# Fitting a helical minibinder to a head-tail adaptor protein

How can a helix grip a surface that mixes oily side chains, charges and exposed backbone? Covering the oily parts is favorable, but any polar group buried along the way gives up water and needs a new partner. That was the problem posed by this patch of strands and loops on a head-tail adaptor protein.

Target sequence: MNAGLMDELVTVQQFTTTTDSNTGEKLQSWTTYSTPWARIQESESGSESVDSDRREAKQTVTFSLRYDSGITTKMRILWESKYYNIINIADLERRMYLRLQTELVQ

Starting binder, 80 residues: DEEEEEEEEEEYFDKLKEELAEALAQAKTSSDLKKLYKKVSKYIKKVGNKNKRFNKLLQKLLKHVKEKLKKIEKEEKKKQ

Predicted starting complex, target first:
């Protein structure tokens, strides 16, 4: 992985439960986990024709980040005002980088 | 020679961009973000046209700093 290819700043968000200090109620919200630099790869290259069904119409994006053991598939990516659900996480075996396969939230 | 210097420059900037991104993630107050805004702006002026790729990265970072600052200032005003 060439670190110079990580040129997009993204926000990794986690779903967090907090307690309202006035009422004691639990509040659930997306909070920022980290704001790493990422390499972004869109998956349409080498894909089948555009009139294919769900496989082609489902735009997936791969985010490559430095390794972070705290990132889970329950988190999401915010990039350019769009949210991406993390479908799959693969490390590069040596725990140097993560590949996050994601799907745009519609 | 040029390739060697370019590699050293890229390593320096990669470290700097990681440090600035971590500072953004750790900033909790409008004061933290105003300091970070000034720091990033200083690097943008210093780098200028010397490294267009890195200047672009700094501009992206500055945009994120501005956005976070607006959100935190809005939250701080609501508490007043």
């Amino acid at each position: 992985m060439n670190a110079g290819l990580m040129d997009e700043l993204v926000t990794v968000q986690q779903f967090t439960t907090t307690t309202d200090s006035n009422t004691g109620e639990k509040l659930q919200s997306w909070t920022t986990y980290s704001t790493p630099w990422a390499r972004i790869q869109e998956s349409e290259s080498g894909s089948e024709s555009v009139d294919s069904d769900r496989r082609e119409a489902k735009q997936t994006v791969t985010f490559s980040l430095r390794y972070d053991s705290g990132i889970t598939t329950k988190m999401r990516i915010l990039w350019e005002s769009k949210y991406y659900n993390i479908i799959n996480i693969a490390d590069l075996e040596r725990r140097m980088y993560l590949r996050l396969q994601t799907e745009l939230v519609q | 020679d040029e390739e060697e210097e370019e590699e050293e420059e890229e390593e320096y900037f990669d470290k700097l961009k990681e440090e600035l991104a971590e500072a953004l993630a750790q900033a909790k107050t409008s004061s933290d973000l105003k300091k970070l805004y000034k720091k990033v702006s200083k690097y943008i002026k210093k780098v200028g046209n010397k490294n267009k790729r890195f200047n672009k990265l700094l501009q992206k970072l500055l945009k994120h700093v501005k956005e976070k600052l607006k959100k935190i200032e809005k939250e701080e005003k609501k508490k007043q």

The binder met the target through its first and third helices, which gathered around the target's Trp37. Every structure and every effect on binding here was computed, not measured. Each design was made from the best one so far, the incumbent, and compared with it. All replacements were in the binder.

## Leucine for Ala21, aspartate for Leu57

The first design put leucine in place of Ala21 and aspartate in place of Leu57. Both old residues rested against the target's Trp37. Ala21 also made a backbone hydrogen bond to target Thr35, while Leu57 touched target Asp7.

According to the structural model, the pair sharply decreased binding, leaving no reliable pose. Leucine may have been too bulky, or the new aspartate may have repelled Asp7. The starting binder remained the incumbent.

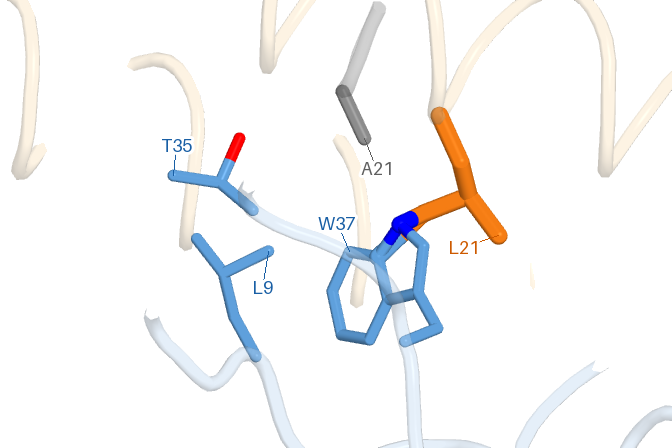
Leucine in place of Ala21 near Leu9, Thr35 and Trp37, with the old side chain gray, the new one orange and target residues blue. Throughout, dashed lines are the polar contacts of just the one model drawn; only those that persist from model to model count as bonds in the text.

## Alanine for Glu5, asparagine for Leu57

Next came alanine in place of Glu5, which had no lasting target contact, and asparagine in place of Leu57, which lay against the target's Asp7 and Trp37.

Predicted binding improved, and this design became the incumbent. Asn57 still touched Trp37 and now hydrogen-bonded to Asp7, which also gained salt bridges from the binder's Lys17 and Arg53. Ala5 made no contact. A neutral amide plausibly suited a spot between a ring and a carboxylate, although it was not tested alone.

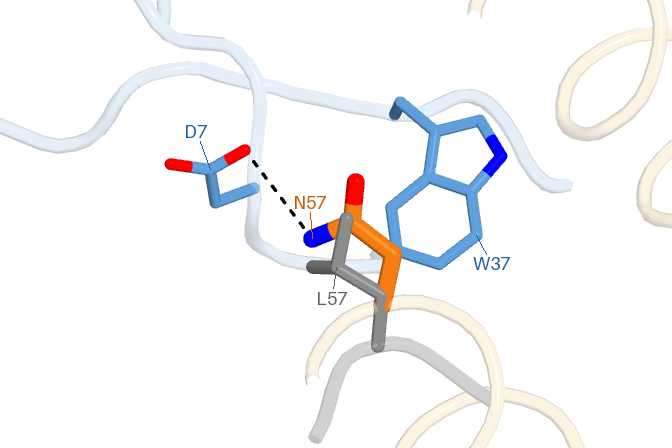
Asparagine in place of Leu57, beside target Asp7 and Trp37.

## Phenylalanine for Lys42 and Lys68

Phenylalanine went in place of both Lys42, in the second helix, and Lys68, in the third. Neither lysine had held onto the target.

The calculations suggested better binding, and both replacements were carried forward. Phe42 stayed clear of the target, but Phe68 settled on its Thr35. The binder's Leu24 and Ala25 also engaged the strand around target Ser34 and Thr35. The ring may have extended the interface by covering the threonine's methyl group.

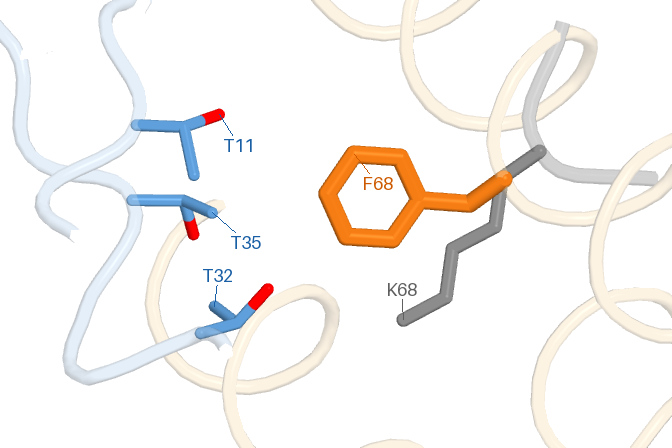
Phenylalanine in place of Lys68, with target Thr11, Thr32 and Thr35.

## Isoleucine for Asn57, lysine for Phe68

This design had isoleucine in place of Asn57, the hydrogen-bond partner of target Asp7, and lysine in place of Phe68, which covered target Thr35.

The modelled complex appeared far less stable than the incumbent, which stayed. Ile57 touched Asp7 and Trp37 but could not hydrogen-bond through its side chain, and Lys68 made no steady contact. Despite new salt bridges elsewhere, the binder's Lys17 lost its bridge to Asp7, and contacts with Thr35 fell away. Either replacement could have contributed.

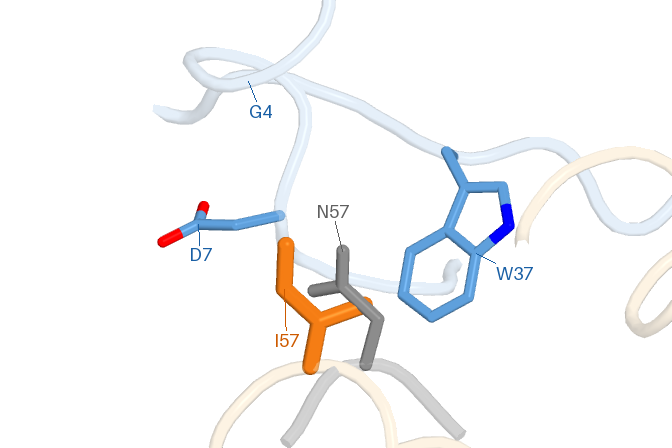
Isoleucine in place of Asn57, near target Gly4, Asp7 and Trp37.

## Tyrosine for Glu18, aspartate for Phe68

Tyrosine went in place of Glu18, which formed a salt bridge with target Arg66, and aspartate in place of Phe68, over target Thr35.

Binding was predicted to be about the same, so the incumbent stood. Tyr18 leaned on the target's Trp37 and Arg66, while Asp68 found no partner. The tyrosine may have offset the missing phenylalanine, or neither old contact mattered much.

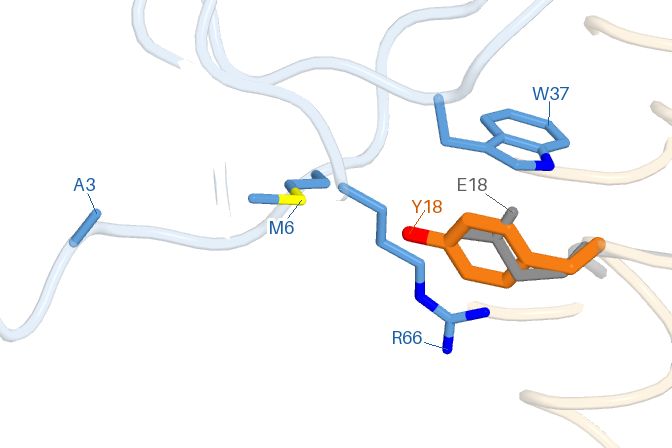
Tyrosine in place of Glu18, with target Ala3, Met6, Trp37 and Arg66.

## Glutamine for Asp32, valine for His64

Here glutamine stood in place of the binder's Asp32, which had no steady contact, and valine in place of His64, which touched target Leu9.

The model indicated increased binding, making this the new incumbent. Val64 kept the Leu9 contact, and Gln32 remained off the interface. The binder's Lys60 now lay along target Glu8, and Phe68 reached target Thr32. A compact hydrocarbon probably matched leucine better than a polar ring had, though the glutamine may have helped.

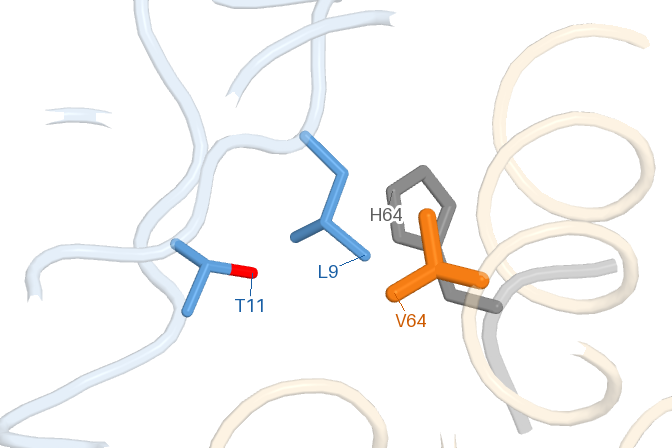
Valine in place of His64, near target Leu9 and Thr11.

## Arginine for Glu11, alanine for Lys74

Arginine went in place of Glu11 and alanine in place of Lys74, two binder residues without stable target contacts.

The tentative prediction was unchanged binding, and neither was kept. Both new side chains also stayed off the target. Phe68 lost touch with target Thr32, at little apparent cost.

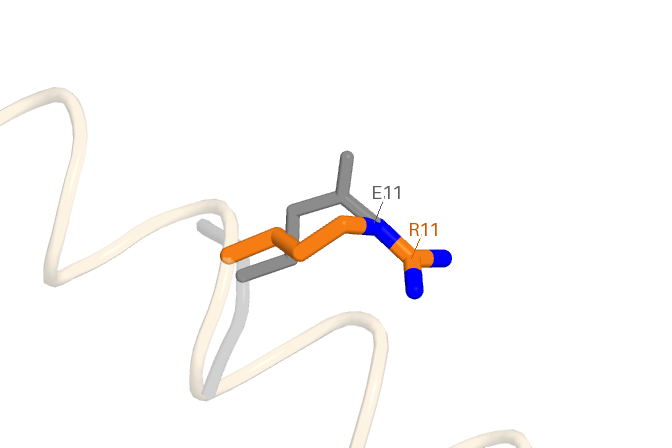
Arginine in place of Glu11, with no target residue close enough to draw.

## Arginine for Glu18, glutamate for Val64

This design put arginine in place of Glu18, the partner of target Arg66, and glutamate in place of Val64, next to target Leu9.

The calculations suggested much poorer binding, with no dependable pose, and the pair was dropped. Arg18 would have faced another positive charge, and Glu64 would have pressed a carboxylate against a nonpolar side chain. Either mismatch might have sufficed.

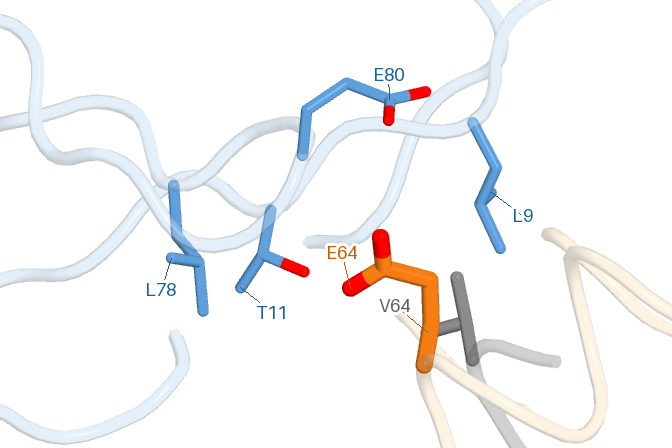
Glutamate in place of Val64, with target Leu9, Thr11, Leu78 and Glu80.

## Asparagine for Lys17, glutamine for Phe68

Asparagine went in place of Lys17 and glutamine in place of Phe68. On the target, Lys17 had paired with Asp7, lain against Trp37 and hydrogen-bonded with the backbone of Met6 and Trp37. Phe68 had covered Thr32 and Thr35.

The predicted complex looked much less stable than the incumbent and was set aside. Asn17 retained only its packing on Trp37, and Gln68 merely grazed target Thr11 and Thr35. Asparagine probably lacked the reach and charge for lysine's several jobs, although both replacements shed contacts.

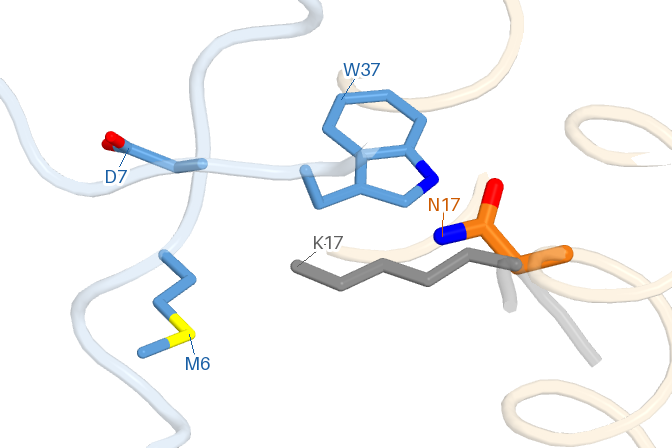
Asparagine in place of Lys17, near target Met6, Asp7 and Trp37.

## Leucine for Ala25, arginine for Glu67

Next, leucine stood in place of Ala25, which nestled against target Ser34 and Thr35 and made a backbone hydrogen bond to the latter. Arginine stood in place of Glu67, which brushed target Ser81.

Binding was computed to be severely impaired, so nothing was kept. No trustworthy pose emerged. Crowding at position 25 seemed a likely cause, but the charge reversal could not be excluded.

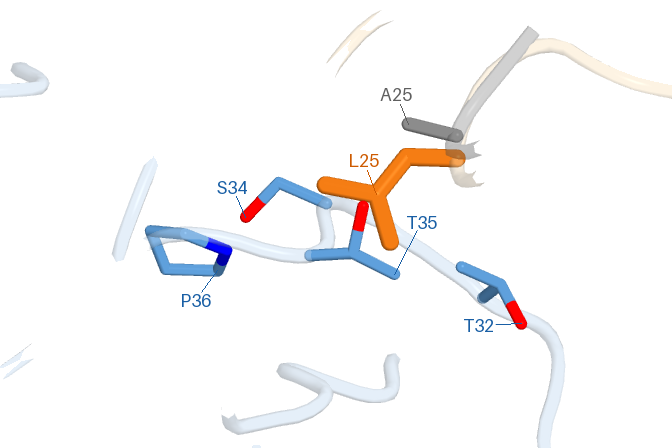
Leucine in place of Ala25, overlaid on the earlier design's pose near target Thr32, Ser34, Thr35 and Pro36.

## Aspartate for Asn49, arginine for Asn55

Aspartate went in place of Asn49, in a loop, and arginine in place of Asn55, in the third helix. Neither asparagine had a regular partner on the target.

According to the model, binding was essentially unaffected, and the incumbent stayed. The new charges found no partners there either.

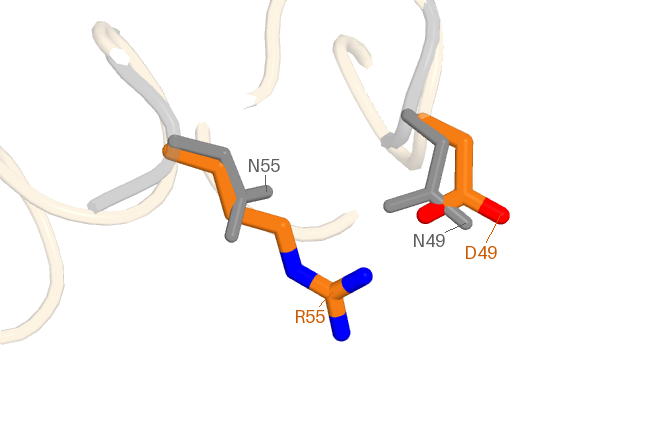
Aspartate in place of Asn49 and arginine in place of Asn55, with no target residue near enough to show.

## Arginine for Asn55, alanine for Glu67

This design combined arginine in place of the noncontacting Asn55 with alanine in place of Glu67, which skimmed target Ser81.

Predicted binding was roughly unchanged, and the incumbent held. Neither new residue engaged the target, and the binder's Arg53 let go of target Gly4. The Ser81 and Gly4 contacts both seemed dispensable.

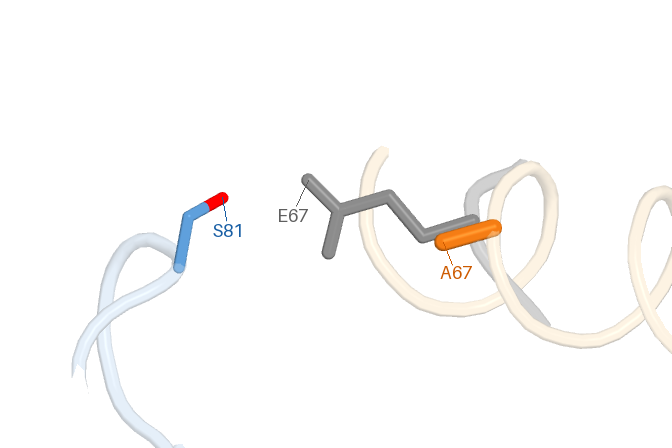
Alanine in place of Glu67, near target Ser81.

## Histidine for Leu24, lysine for Arg53

Histidine went in place of Leu24, which rested on target Thr35, and lysine in place of Arg53, which paired with target Asp7 and hydrogen-bonded to the backbone of target Gly4.

The calculations pointed to far poorer binding and gave no convincing pose, so both were discarded. Lysine kept the charge but lacked arginine's broad array of hydrogen-bond donors, while histidine made a nonpolar contact more polar. Either could have been responsible.

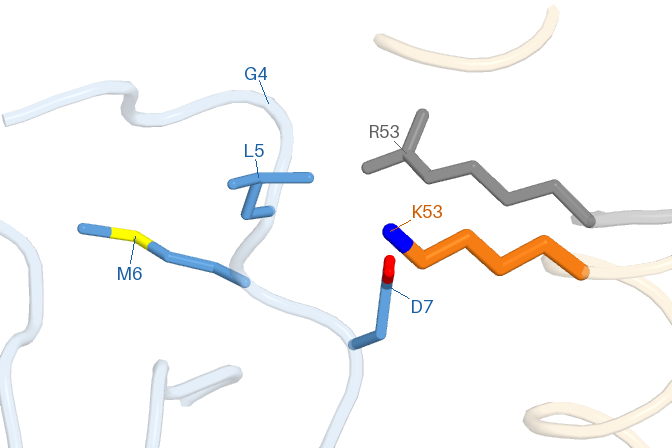
Lysine in place of Arg53, overlaid on the earlier design's pose beside target Gly4, Leu5, Met6 and Asp7.

## Lysine for Tyr37, arginine for Asn55

Lysine stood in place of the binder's Tyr37, in the second helix, and arginine in place of Asn55. Neither old residue had a persistent target contact.

The modelled complex appeared about as stable as the incumbent, which was retained. Both replacements stayed off the interface, and modest losses of packing at target Asp7 and Thr32 seemed to matter little.

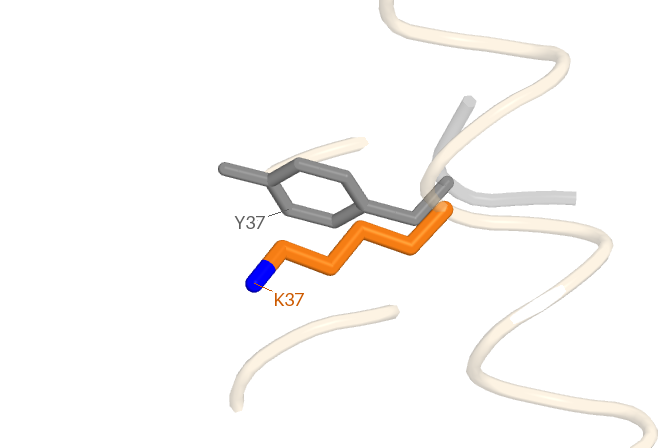
Lysine in place of the binder's Tyr37, with no target residue within drawing range.

## Phenylalanine for Leu24, isoleucine for Phe68

Phenylalanine went in place of Leu24 and isoleucine in place of Phe68. Both old residues touched target Thr35, and Phe68 also reached target Thr32.

Binding was predicted to be greatly impaired, and the incumbent stayed. Phe24 spread across target Thr32, Ser34 and Thr35, while Ile68 touched only Thr32. The pose shifted, and although new contacts formed, the binder's Ala21 lost its hold on target Thr35 and Trp37. The larger ring may have pried the first helix out of position.

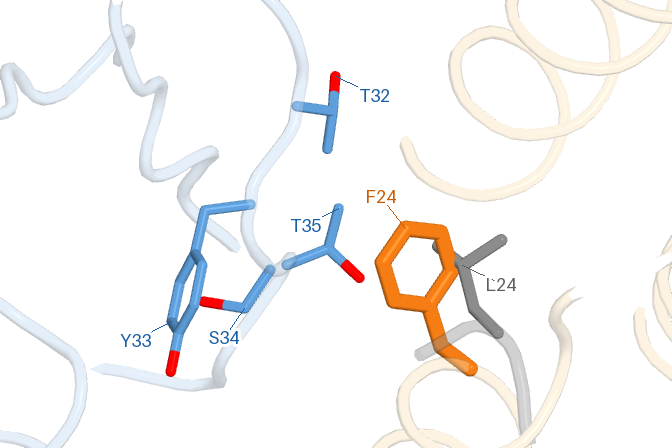
Phenylalanine in place of Leu24 near target Thr32, Tyr33, Ser34 and Thr35, with the old binder laid onto the new pose.

## Aspartate for Glu18, valine for Glu67

Aspartate went in place of Glu18, the partner of target Arg66, and valine in place of Glu67, at the fringe near target Ser81.

The model left binding about where it was, and neither replacement was adopted. Asp18 preserved the salt bridge despite its shorter reach, and Val67 made no steady contact.

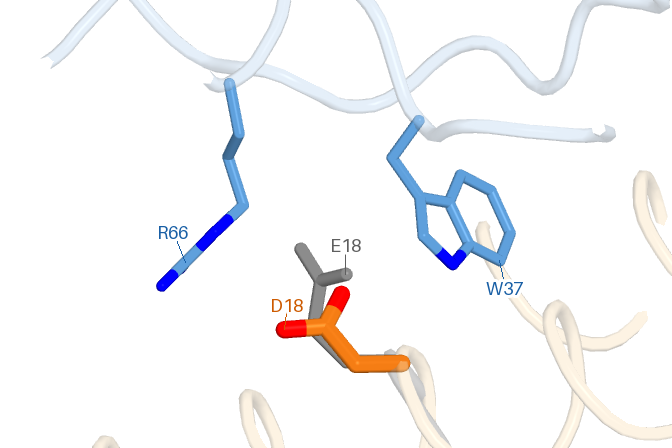
Aspartate in place of Glu18, with target Trp37 and Arg66.

## What this target wants from a binder

The best design was the sixth, with a confidently modelled interface and far better predicted binding than the start. It carried Ala5, Gln32, Phe42, Asn57, Val64 and Phe68.

Final sequence: DEEEAEEEEEEYFDKLKEELAEALAQAKTSSQLKKLYKKVSFYIKKVGNKNKRFNKNLQKLLKVVKEFLKKIEKEEKKKQ

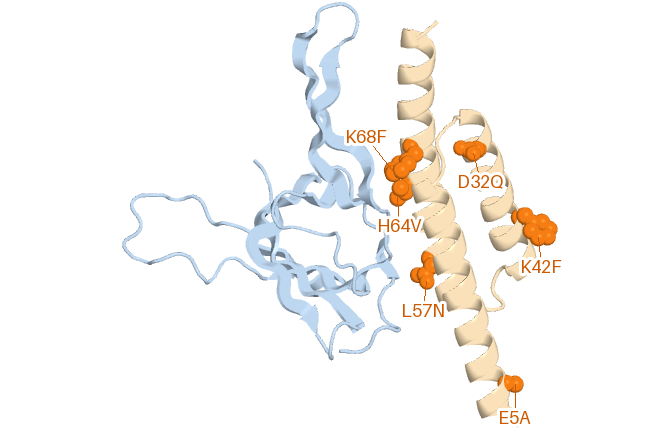
The final complex, with the target pale blue, the binder pale orange and side chains that differ from the start as orange spheres.

Because replacements came in pairs, lessons about single positions remained inferences. The predictions favored surrounding the target's Asp7 and Glu8 with hydrogen-bond donors: long, positive side chains at binder positions 17, 53 and 60, and neutral asparagine at 57. Binder Lys17, Ala21, Asn57 and Leu61 together covered the target's Trp37.

Along the target's Thr32 to Thr35 stretch, the predictions favored alanine at binder positions 21 and 25, with leucine at 24. Phenylalanine suited 68, although one design with tyrosine at 18 held up without it. Against target Leu9, they favored nonpolar Leu61 and compact Val64. Position 18, facing target Arg66, accepted either acid or tyrosine.

The choices to avoid, judging by the designs predicted to be much worse, were extra bulk at 21, 24 or 25, negative charge at 57 or 64, positive charge at 18, and loss of the polar contacts made by 17, 53 and 57.